# Shaping a nanobody against a bacterial GIY-YIG protein

The binder covers a patch of strands and connecting loops on a bacterial GIY-YIG domain-containing protein, with a helix at its edge. It is a nanobody and reaches this surface mainly through its CDR1 and CDR3 loops.

Target sequence: MDLHLKWHQPLSLTDDSANNGVYAVNLDPIPSTPGIYIFLRVHGATAECLYVGKANKLKERVKTQLNNSKLMQGIKNADAGKRRLLFGEFVPKKGQQQKNLLTIERTLIRHYLSIGDQLLNIKGTGLVKNSVSSERPVLKKFIPRVIYFEK

Starting binder: EVQLQASGGGFVQPGGSLRLSCAASGYSSLYTAMGWFRQAPGKEREFVSAINLINGDTTYYADSVKGRFTISRDNSKNTVYLQMNSLRAEDTATYYCAPGLVVTENFKPEDVDYWGQGTQVTVSS

Numbering is sequential along each chain, without an antibody scheme. All structures and binding effects here are computed, and only experiments could confirm them. Each round mutates the current lead, initially the starting binder, and is compared with it.

## The two loops and the rim of the site

Binder S29, in CDR1, only grazes target I115. What verdict would you give S29W for binding the target? Unfavourable: predicted binding goes down. No reliable pose emerges, and tryptophan may be too bulky beside the target helix.

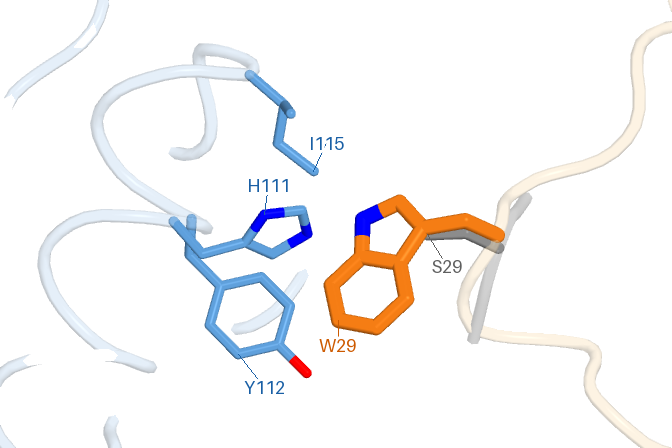
S29W near target H111, Y112 and I115, with the old side chain gray, the new one orange and target residues blue. Each close-up shows one of several predicted models, with close polar atoms joined by dashes; the discussion ignores those that don't recur across predictions.

Binder V103, in CDR3, lightly brushes target Q9. Does V103N impair binding? Yes, in the prediction. The variant cannot be placed with confidence, and so faint an original contact does not explain the loss.

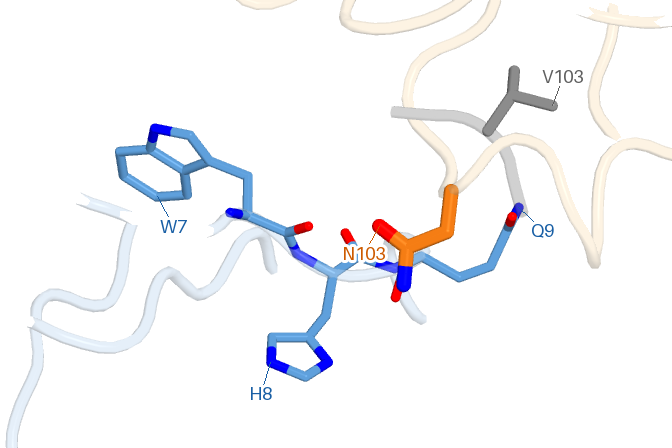
V103N overlaid on the lead's pose, near target W7, H8 and Q9.

In CDR1, Y31 rests on target A45 and hydrogen-bonds to the backbone of target G44. Assume Y31W is introduced. Is binding predicted to drop? Yes. The pose becomes uncertain, perhaps because the larger double ring fits poorly against this loop.

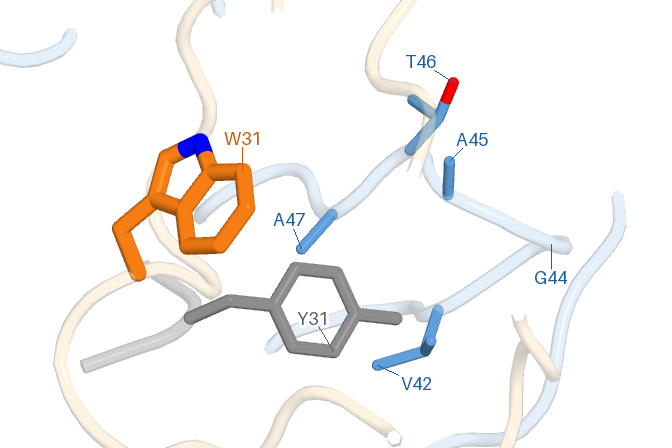
Y31W overlaid on the lead's pose, near target G44 and A45.

Its neighbour L30 lies against target A47, E48 and Y112. What is the verdict on L30R? Unfavourable; modelled binding falls. The new contacts are unresolved, but a charge probably suits this largely nonpolar spot poorly.

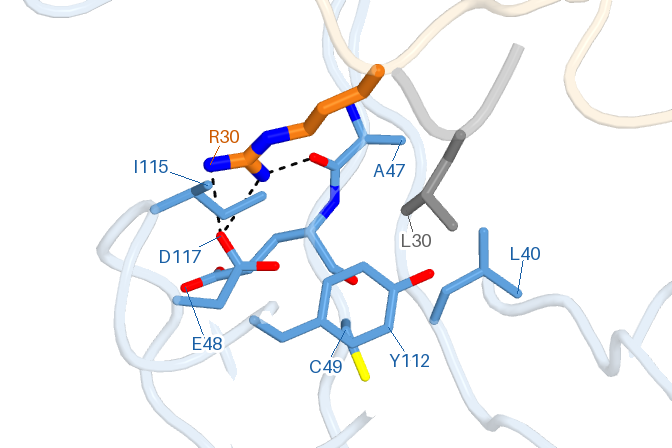
L30R near target A47, E48 and Y112.

## The target's loops around Q9 and A45

In CDR1, S28 touches target T46 and A47 and hydrogen-bonds to the backbones of A45 and A47. In CDR3, L101 contacts target P10 and L40, while F107 skims target Q9. Does S28K/L101R/F107L impair binding? Yes, predicted binding suffers, with no dependable pose. Two long, charged side chains may disturb close packing, though no single mutation can be blamed.

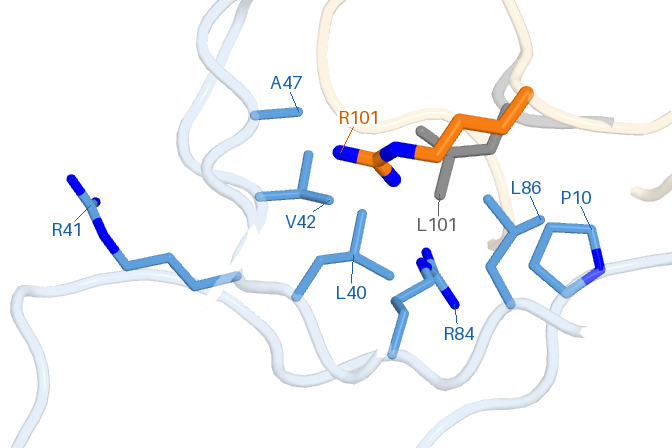
L101R overlaid on the lead's pose, near target P10, L40 and L86.

Return to binder Y31, on target G44 and A45, and assume Y31T is introduced. Is binding predicted to drop? Yes, and the placement is again doubtful. With tryptophan also faring worse, a single aromatic ring may be the size that fits.

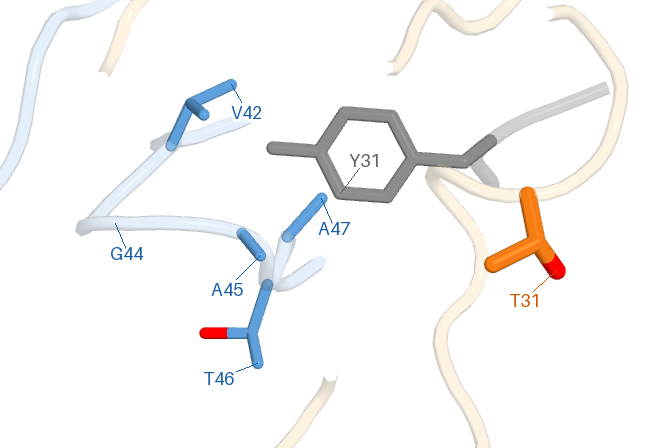
Y31T near target G44 and A45.

In CDR3, V102 nestles among target W7, H8, P10 and L86. How would you judge V102Y? Unfavourable: computed binding declines. No clear pose remains, plausibly because the ring crowds a space that valine fills.

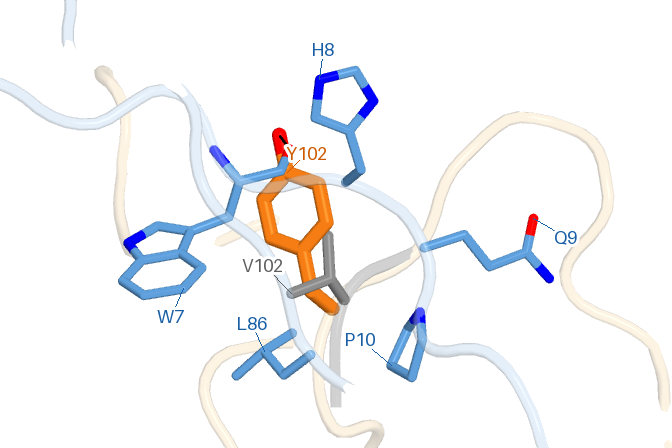
V102Y among target W7, H8, P10 and L86.

I54 and N55, in CDR2, make no lasting contact, whereas T104, in CDR3, hydrogen-bonds to target Q9 through both backbone and side chain. Does I54R/N55S/T104V impair binding? Yes, it is predicted to. The pose is unsettled. Valine lacks threonine's hydroxyl, a possible cause, but the CDR2 mutations could also contribute.

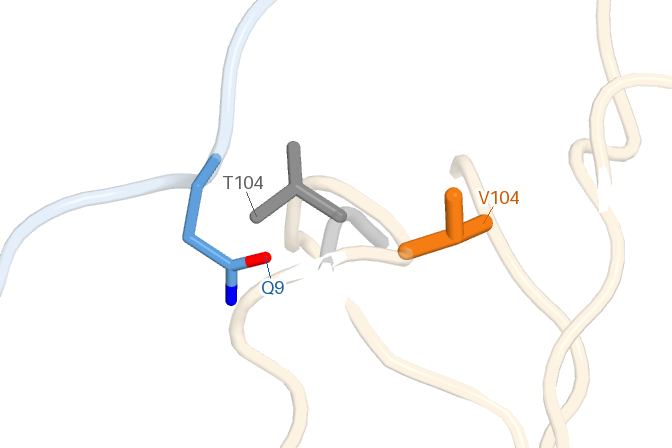
T104V overlaid on the lead's pose, beside target Q9.

In CDR1, Y27 leans on target A45, and L30 on target A47, E48 and Y112. In CDR3, D111 just reaches target Q9 and R84. Assume Y27R/L30E/D111E is introduced. Is binding predicted to drop? Yes, and no trustworthy pose is found. Charging two packing residues is a likely cost, though the three effects cannot be separated.

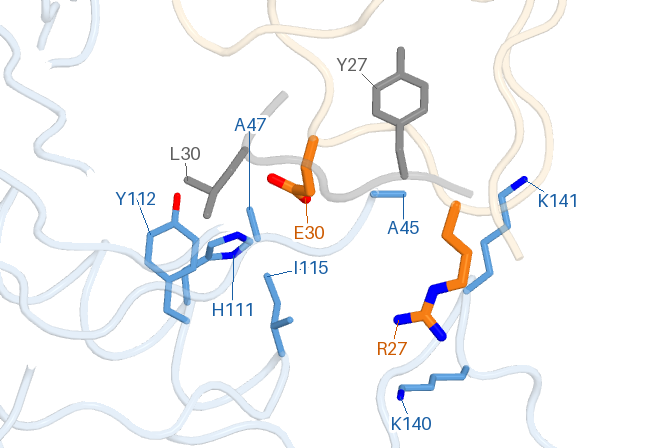
Y27R and L30E overlaid on the lead's pose, near target A45, A47 and Y112.

Consider binder V102 again, among target W7, H8, P10 and L86. What verdict does V102E earn? Unfavourable; expected binding goes down. Its contacts cannot be assigned, but together with V102Y it suggests a preference for a compact, nonpolar side chain.

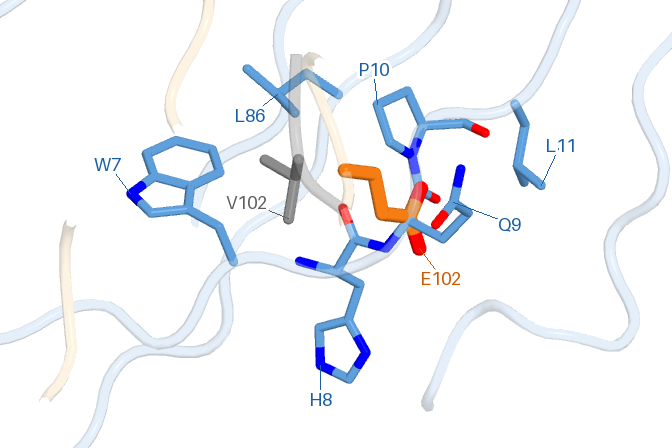
V102E overlaid on the lead's pose, near target W7, H8, P10 and L86.

## Aromatic and polar contacts across the site

Binder Y27 has one target partner, A45. Does Y27W impair binding? No, it improves predicted binding, and this variant becomes the current lead. W27 still rests on A45 and may cover it more fully. Binder V102 also trades target P10 for Q9, and binder L101 loses target L40, so the contacts alone do not settle the cause.

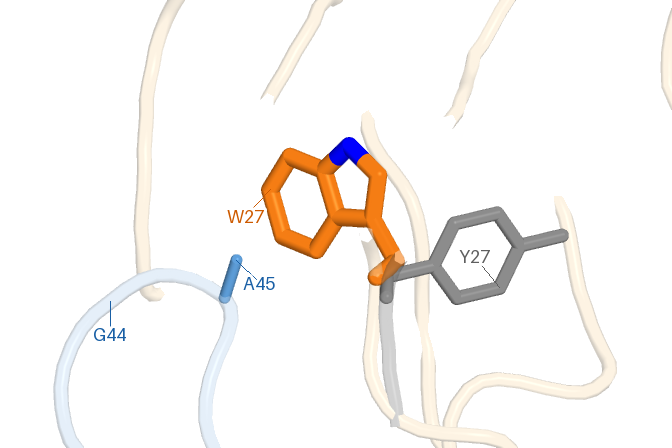
Y27W beside target G44 and A45.

Binder Y31 still contacts target G44 and A45. In CDR3, D111 now hydrogen-bonds to target Q9, and D113 touches target V42 and forms salt bridges with K82 and R84. Assume Y31F/D111R/D113W is introduced. Is binding predicted to drop? Yes, sharply, with no convincing pose. Removing two acids and adding an arginine near basic target residues is a plausible cause, though this round isolates none of the mutations.

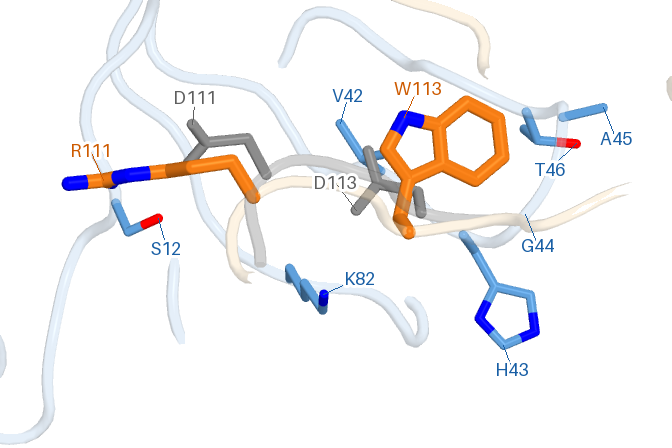
D111R and D113W overlaid on the lead's pose, with target V42, G44 and K82.

In CDR3, T104 hydrogen-bonds to target Q9, F107 grazes that residue, and E110 brushes target K82 and R84. What is your verdict on T104G/F107Y/E110Y? Strongly unfavourable; predicted binding falls steeply. The binder has no well-defined placement. Glycine removes a hydroxyl and may loosen the loop, but the two tyrosines could share responsibility.

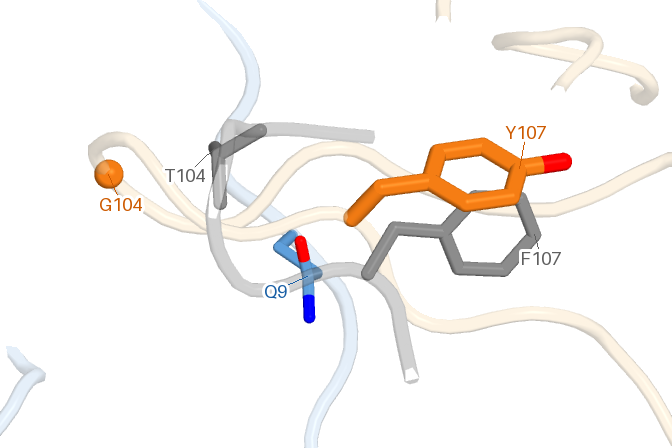
T104G and F107Y overlaid on the lead's pose, near target Q9.

## The face of the target's strands

In the current lead, L101 of CDR3 touches only target P10. Does L101I impair binding? No, modelled binding improves, and the mutation joins W27 in the lead. I101 keeps P10 and also reaches target L86, so its earlier branch point seems to suit this nonpolar surface.

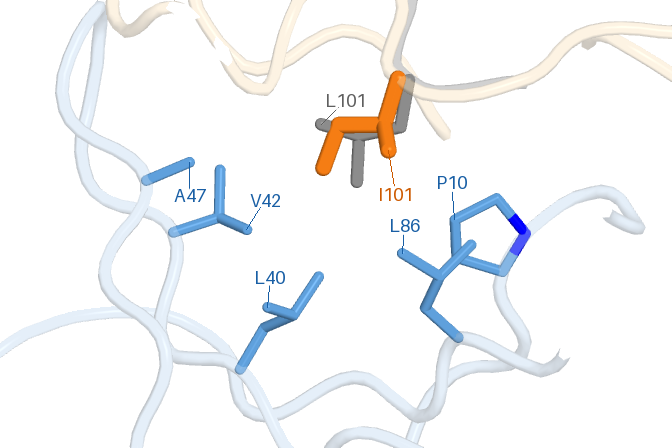
L101I near target P10, L40 and L86.

Binder S28 lies along target T46 and A47, hydrogen-bonded to the backbones of A45 and A47. Assume S28V is introduced. Is binding predicted to drop? Yes, by a large margin, and the pose is no longer credible. Valine cannot make serine's side-chain bond to A47, and its branching may crowd the backbone pairing.

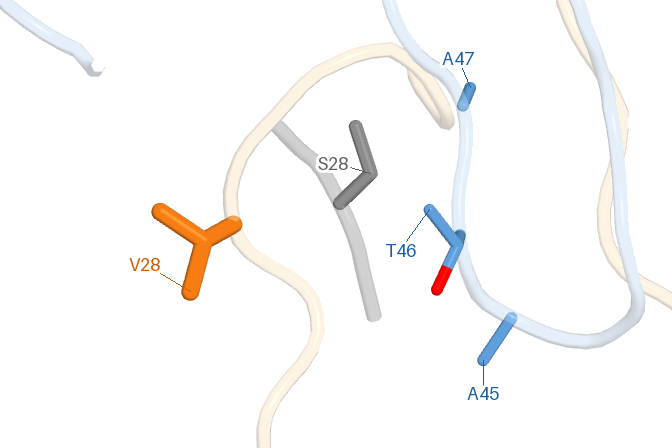
S28V overlaid on the lead's pose, along target A45, T46 and A47.

In CDR1, L30 now contacts target A47 and Y112, and Y31 retains target G44 and A45. In CDR3, Y114 rests on target G44. What verdict would you give L30F/Y31F/Y114W? Favourable: predicted binding goes up, and all three mutations enter the lead. F30 keeps leucine's partners and adds target L40, C49 and L86. F31 stays on A45 without the hydrogen bond, W114 stays on G44, and binder N55 loses a contact with target K6. The broader packing of F30 is an appealing explanation, but the credit belongs to the trio.

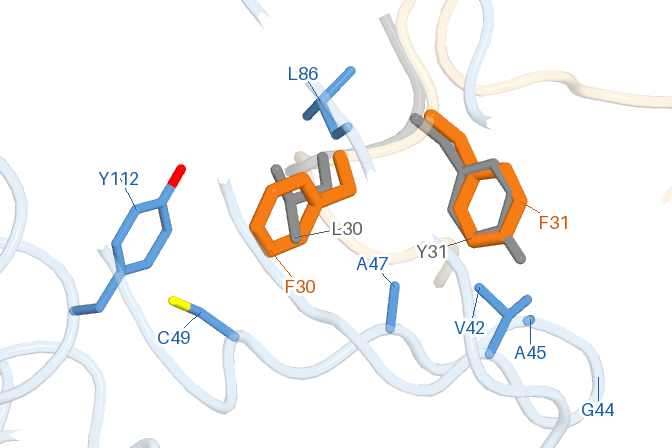
L30F and Y31F near target A45, A47, C49, L86 and Y112.

## The whole interface

The best design carries Y27W/L30F/Y31F/L101I/Y114W. It is predicted to bind far better than the starting binder, with moderate confidence in the modelled interface.

Final binder: EVQLQASGGGFVQPGGSLRLSCAASGWSSFFTAMGWFRQAPGKEREFVSAINLINGDTTYYADSVKGRFTISRDNSKNTVYLQMNSLRAEDTATYYCAPGIVVTENFKPEDVDWWGQGTQVTVSS

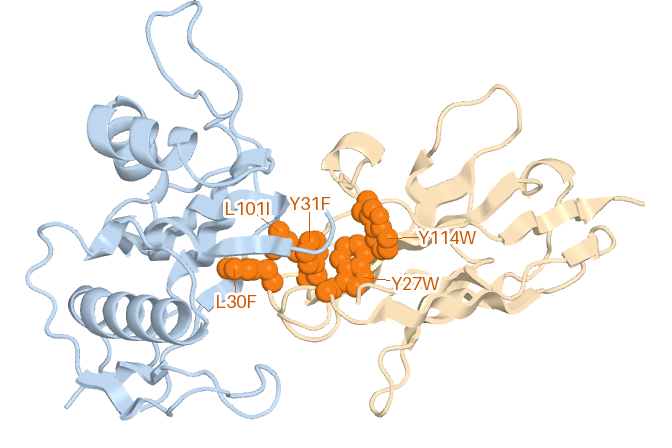
The final complex, with the target pale blue, the binder pale orange and side chains that differ from the start as orange spheres.

The predictions favour aromatic cover for the target's G44–A45 loop: tryptophan at binder position 27 and a single ring at 31, whose hydroxyl appears dispensable. They favour nonpolar packing on the neighbouring surface, with isoleucine at 101 against target P10 and L86, and compact valine at 102 against target W7 and H8. Phenylalanine at 30, reaching from target L40 to Y112, and tryptophan at 114 are supported only in combination with F31.

Among the binder's polar contacts, the predictions favour keeping small, hydroxyl-bearing S28 against the target backbone. T104 at target Q9 and acidic D113 at target K82 also look worth keeping, though neither is mutated alone. They argue against charge at binder positions 30 and 102, large rings at 29 and 102, tryptophan or threonine at 31, and asparagine at 103.